The target was the BlpT protein: MTDTDPIKRAHTLITDLNKAYQACKQASADDVRFQEQLNSILGFLAKAETVDNRFLIELEKFYQISSLLMGLSALDPDAPTRAAWRAYDRFHFDQVKTKLILNENQRAN

The starting nanobody, numbered sequentially rather than by an antibody scheme, was: QLQLVESGGGLVQAGGSMRLSCAASRNIIDIVMGWHRQAPGKQRELVAKILNDLTYYADSVKGRFTISRDNTKNTVYLQMNSLKVEDTAVYYCAAHVPGTSDDYWGQGTQVTVSS

The two are predicted to dock like this:
């Protein structure tokens, strides 16, 4: 982890999530929306070069929309997909959420 | 663990309004909160859910129901307007912690819409 570029790590984790999801993906409207989120963030990550405020905001948007879609019967991911999502969730907290919290605190002062 | 307590249900005439409340036992920031309902003889169905400022509504309630939250009270609300007899159901508050398989459910509150 300490030797991994956050952009590369995010790209790897979300690629793994997308691969796992393909095995349990269905044809619901929520599945279409989640696939769109995966495609959009992977496209963004393929072009990202710096861990800046835009990087943090784009990953936070992906996280919130995806969490809403996966929660409370919107999607029913299988065990591999849930495991891949938990791995991304841990990364997101460590590298995105904490940095957004620090930026919020500095702006409030 | 997370405990959920619903309140606000009861009897209302068609065309009327009612507000349901769901108090959570912990902070609801970054938790998916929602309402499901189950009418007699039917499967439980999603009504609405909220994550921070993002909302999602079932087609059958769009434009009539509004989900909202008050983080200072760890409470989620469901404002139900233009109520119809087919809205009669037990309404359940639910919560999902993102990144887990954990879902939490309240005991439900009865909403009865009379014509």
């Amino acid at each position: 982890m300490t030797d991994t570029d956050p952009i590369k790590r995010a790209h790897t984790l979300i690629t793994d999530l997308n691969k796992a999801y393909q095995a349990c993906k269905q044809a619901s409207a929520d599945d279409v929306r989640f696939q769109e989120q995966l495609n959009s963030i992977l496209g963004f990550l393929a072009k990202a070069e710096t861990v800046d405020n835009r990087f943090l905001i784009e990953l936070e948007k992906f996280y919130q929309i995806s969490s809403l879609l996966m929660g409370l019967s919107a999607l029913d991911p299988d065990a591999p997909t849930r495991a891949a999502w938990r791995a991304y969730d841990r990364f997101h907290f460590d590298q995105v959420k904490t940095k957004l919290i620090l930026n919020e605190n500095q702006r409030a002062n | 663990q997370l405990q959920l307590v619903e309140s606000g249900g009861g009897l209302v005439q068609a065309g009327g309004s009612m507000r349901l409340s769901c108090a959570a036992s912990r902070n609801i920031i970054d938790i998916v909160m929602g309402w499901h309902r189950q009418a007699p003889g039917k499967q439980r169905e999603l009504v609405a859910k909220i994550l921070n400022d993002l909302t999602y509504y079932a087609d059958s309630v769009k434009g009539r129901f509004t989900i909202s939250r008050d983080n200072t009270k760890n409470t989620v609300y469901l404002q139900m307007n233009s109520l119809k007899v087919e809205d009669t159901a037990v309404y359940y508050c639910a919560a999902h912690v993102p990144g887990t398989s954990d879902d939490y459910w309240g005991q439900g509150t009865q909403v009865t819409v009379s014509s």

All structures and binding outcomes here came from prediction, and none was measured.

The first trial introduced G99H/S101I into CDR3, and the predicted binding call was a gain. Binder G99 had only grazed the target, whereas H99 packed against target F93 and hydrogen-bonded through its backbone to target D89. The new I101 just brushed target R86. In the framework, H36 gained a hydrogen bond to the backbone of target L72, and L46 reached target A74. The two mutations were not tested separately here, and both went into the baseline.

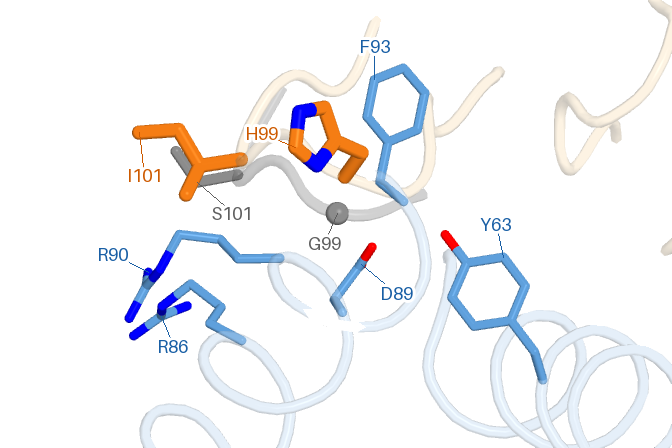
G99H/S101I near target R86, D89 and F93, with the old binder laid onto the new pose, old side chains gray, new ones orange and target residues blue. Dashes in these pictures mark polar contacts in a single prediction; the text goes by what most predictions agree on, which may be fewer bonds.

The sequence containing H96R/H99Y was predicted to bind more loosely than that baseline. Binder R96 lay against target G71 and L72 as the histidine had, while Y99 kept its predecessor's contacts and added packing on target D89 and R90. Binder D103 picked up target L72, but binder L46 lost target A74. These contacts did not readily explain the loss, and both histidines stayed.

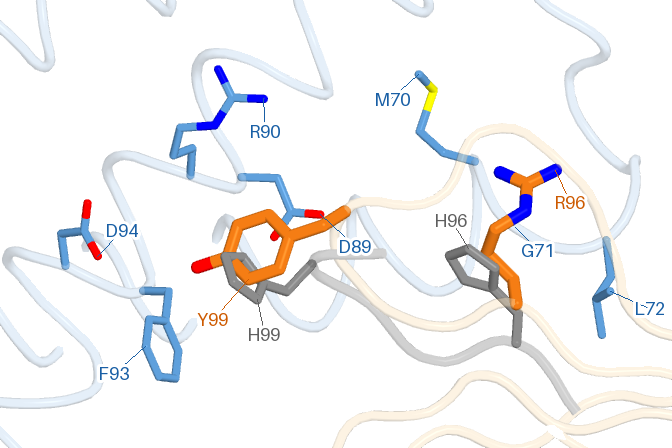
H96R/H99Y with target G71, L72, D89, R90 and F93.

With V32I in CDR1, predicted binding stayed put. Isoleucine kept valine's packing on target L68 and L72 and added S67. Binder K49 gained a hydrogen bond to the backbone of target S73, while binder N52 lost one to target Q64 and binder L51 came off target L68. The changes may have cancelled out, and valine was retained.

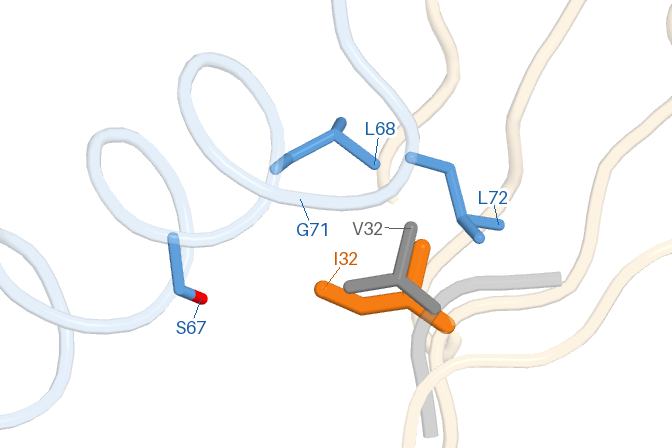
V32I beside target S67, L68, G71 and L72.

The computed call for P98L in CDR3 was a gain. Proline had only skimmed target Y63, S67 and D89, but leucine packed against Y63. Neighbouring binder H99 also switched its backbone hydrogen bond from target D89 to Y63, adding packing and a side-chain hydrogen bond there. A longer hydrophobic side chain and a less constrained backbone probably let the loop settle against the tyrosine. P98L joined the baseline.

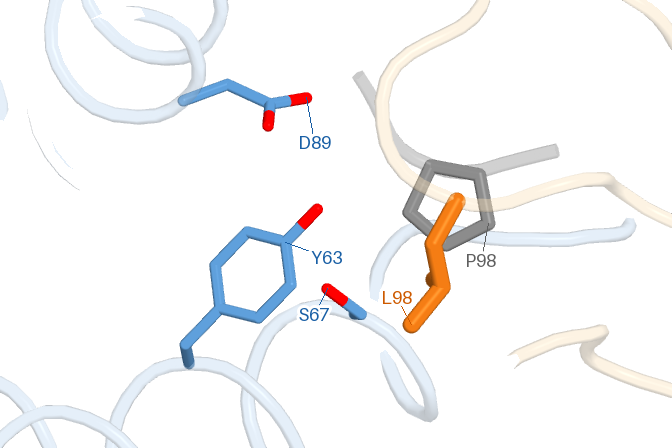
P98L with target Y63, S67 and D89.

The sequence carrying V32L was predicted to bind more tightly. Leucine held on to target L68 and L72 and also covered G71, although binder K49 stopped packing on L72. Leucine branches farther from the backbone than valine or isoleucine, which may have suited the space over a glycine. This mutation was carried forward too.

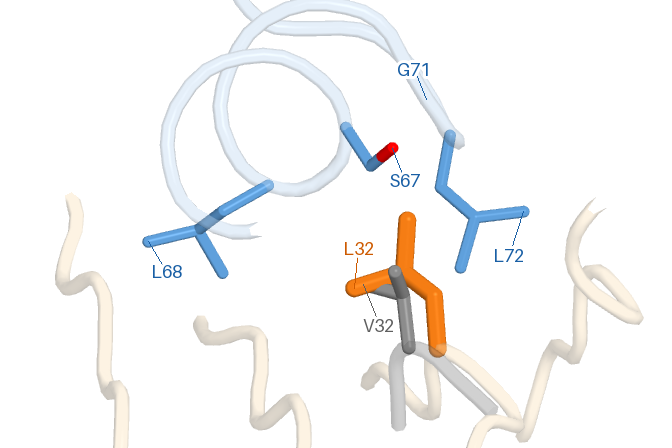
V32L beside target S67, L68, G71 and L72.

For T55I in CDR2, modelled binding held steady. Threonine and isoleucine both only grazed target L68, so the extra hydrophobic surface apparently had little to bury itself against. The baseline kept T55.

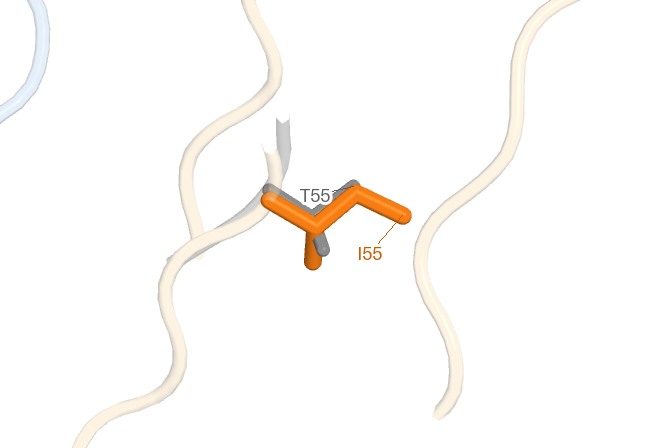
T55I, with no target residue near enough to draw.

The predicted call for D53G, also in CDR2, was no change. Neither residue made a lasting contact with the target, which was probably why removing the charge mattered so little. D53 stayed.

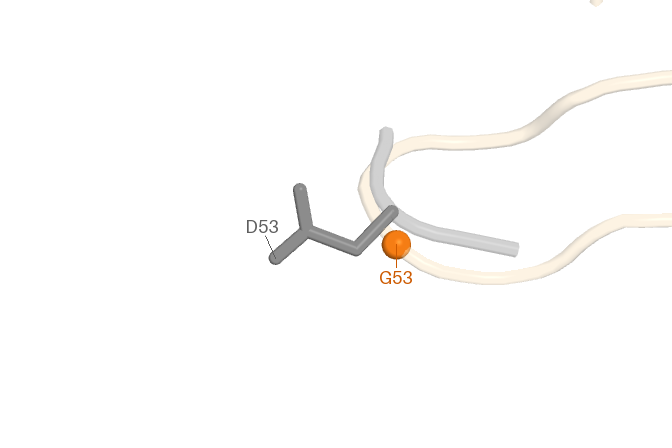
D53G, with no target residue within drawing range.

The L54E variant was predicted to bind more loosely. This CDR2 leucine had packed against target Q64 and I65, whereas glutamate merely brushed I65 and L68. Over in CDR3, both the L98 packing and the H99 backbone hydrogen bond to target Y63 disappeared. A carboxylate is costly to strip of water beside hydrophobic side chains, and the mismatch may have shifted the binder more widely. L54 was kept.

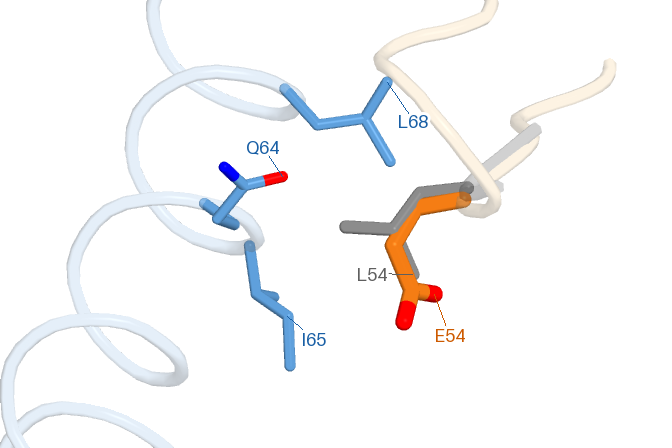
L54E with target Q64, I65 and L68.

On reverting to serine with I101S, computed binding stayed level. In the baseline, binder I101 had come to rest against target R86. Serine gave that up and only skimmed target D89, while binder L98 gained target S67. The isoleucine remained but seemed dispensable, hinting that G99H had mattered more in the first trial.

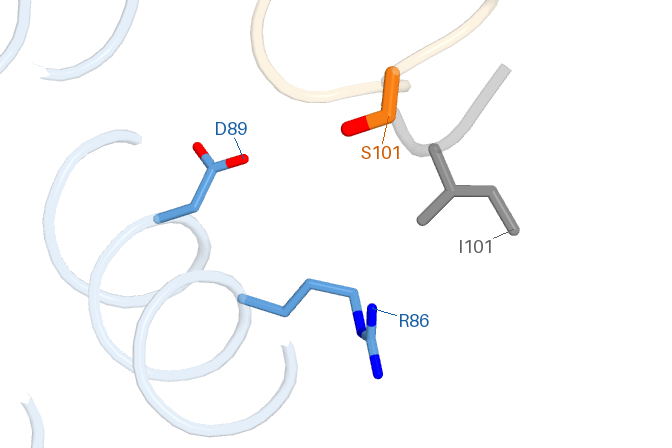
I101S near target R86 and D89.

The modelled call for I101P was no change. Proline lost the packing on target R86 and found no stable replacement, again suggesting that this contact was worth little. It was not adopted.

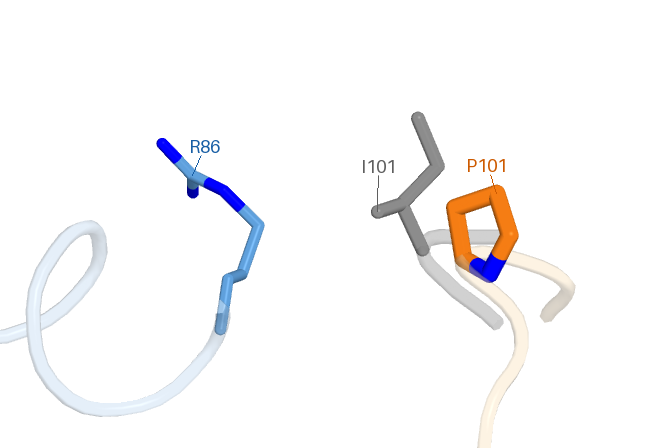
I101P with target R86.

The sequence containing I101G was predicted to bind about as tightly as the baseline. Glycine lost target R86, and the side chain of binder H99 lost its packing on target Y63 and its hydrogen bonds to Y63 and D89. New packing by binder H96 on target G71 and binder L98 on target S67 may have compensated. I101 stayed in place.

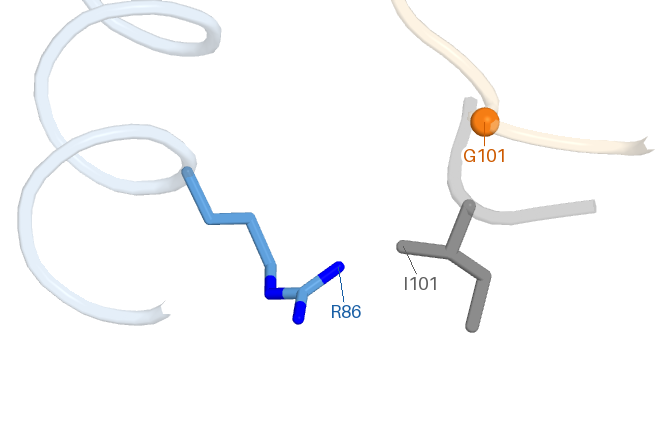
I101G with target R86.

With L51Y/I101K, predicted binding went down. In CDR2, Y51 kept leucine's packing on target Q64, added S67 and hydrogen-bonded to K97, while binder K101 scarcely reached target R86. Binder K49 regained target L72, but binder H99 lost its backbone hydrogen bond to target Y63. The bulky ring could have displaced CDR3, or the lysine could have been repelled by the target arginine. The trial could not separate these possibilities, and neither mutation was kept.

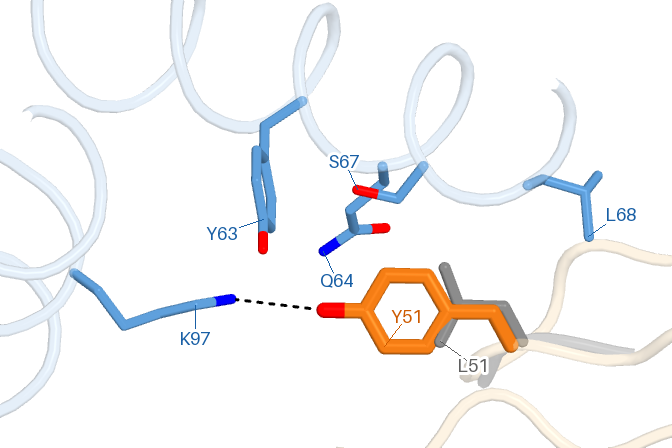
L51Y among target Y63, Q64, S67, L68 and K97.

The computed call for T55Y was no change. Threonine had grazed target L68, and even the much larger tyrosine only brushed L68 and R33. The position seemed too peripheral to contribute, and T55 was retained.

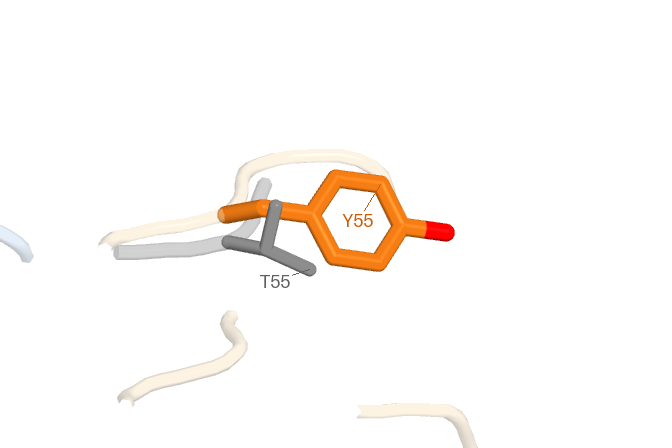
T55Y, with no target residue close enough to show.

The L32I variant was predicted to bind with much the same tightness. Isoleucine traded target G71 for S67 while keeping L68 and L72. Since isoleucine had earlier tied with valine and now tied with leucine, it may have fallen between them, and the G71 contact could not be called essential. L32 remained.

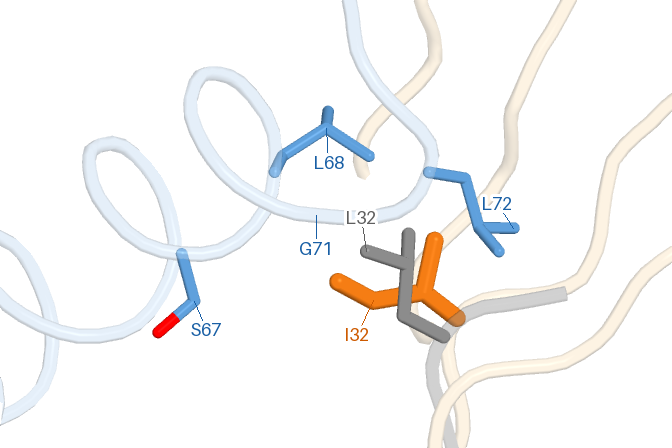
L32I beside target S67, L68, G71 and L72.

For L51N/D103S, modelled binding fell. Binder N51 replaced leucine's packing on target Q64 with hydrogen bonds to Q64 and S67, and S103 in CDR3 largely gave up the aspartate's contact with target L72. Binder K49 gained packing on L72, while binder L98 came off target Y63. Interface hydrogen bonds mostly replace bonds to water, so they may not have paid for the lost packing. Neither mutation could be blamed alone, and both were dropped.

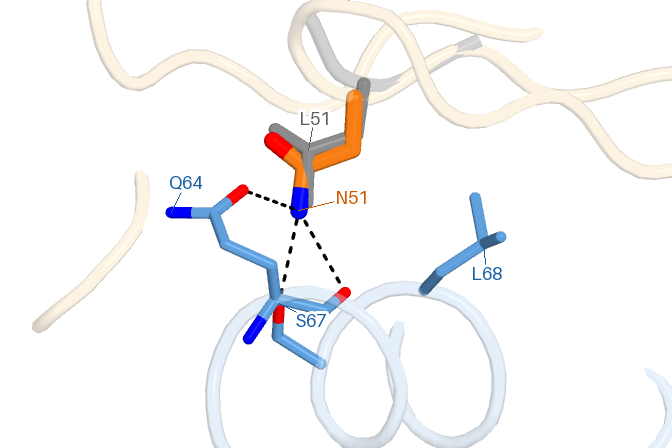
L51N with target Q64, S67 and L68.

The predicted call for M33F in CDR1 was no change. Methionine and phenylalanine each made only glancing contact with target L72, so the ring appeared to add nothing to the interface. M33 was kept.

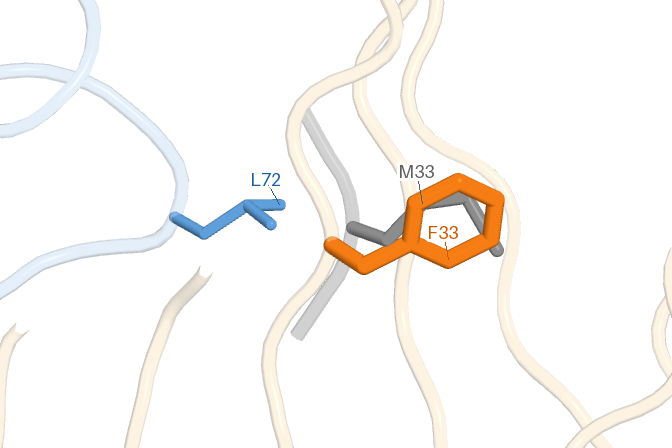
M33F near target L72.

The best design carried V32L/P98L/G99H/S101I and was predicted to bind far better than the start, with a confidently modelled interface: QLQLVESGGGLVQAGGSMRLSCAASRNIIDILMGWHRQAPGKQRELVAKILNDLTYYADSVKGRFTISRDNTKNTVYLQMNSLKVEDTAVYYCAAHVLHTIDDYWGQGTQVTVSS

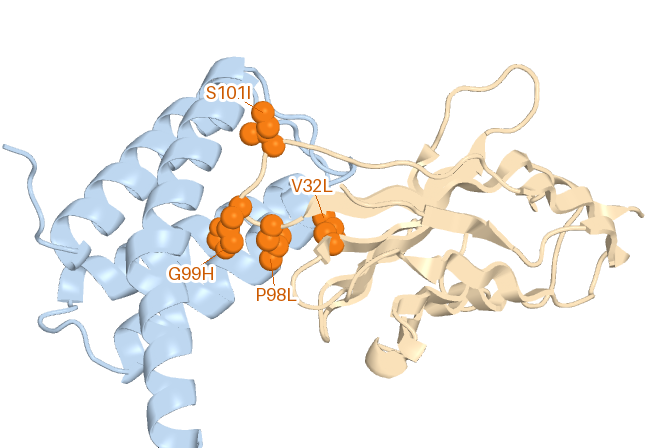
The whole final complex, with the target pale blue, the binder pale orange and side chains that differ from the start as orange spheres.

Overall, the predictions favored a binder that covered the target's helical stretch from Y63 to L69 and the following loop from G71 to A74. Leucines suited this surface: binder L98 on target Y63, binder L54 on target Q64 and I65, binder L51 on target Q64, and binder L32 across target L68, G71 and L72, where isoleucine did about as well. Histidine at binder position 99 offered a ring for target Y63 and F93, along with hydrogen bonds to Y63 and D89.

Binder H36, A94, H96 and D103 helped surround target L72. Binder K49 hydrogen-bonded to the target backbone at L68, G71 and S73, binder Y56 bonded to target D30 while packing on L68, L69 and A74, and binder D30 formed a salt bridge with target K97. Most of these supporting residues were never mutated, so their value rested on the modelled contacts alone.

Binder positions 33, 53, 55 and 101 were indifferent to the single mutations tried. The predictions disfavored glutamate at 54, the H96R/H99Y pair, and both pairs that replaced L51. Once L98 was in place, every predicted loss removed its packing on target Y63, the H99 backbone hydrogen bond to that tyrosine, or both. The predictions therefore favored preserving that CDR3 fit and the hydrophobic packing over adding polar contacts elsewhere.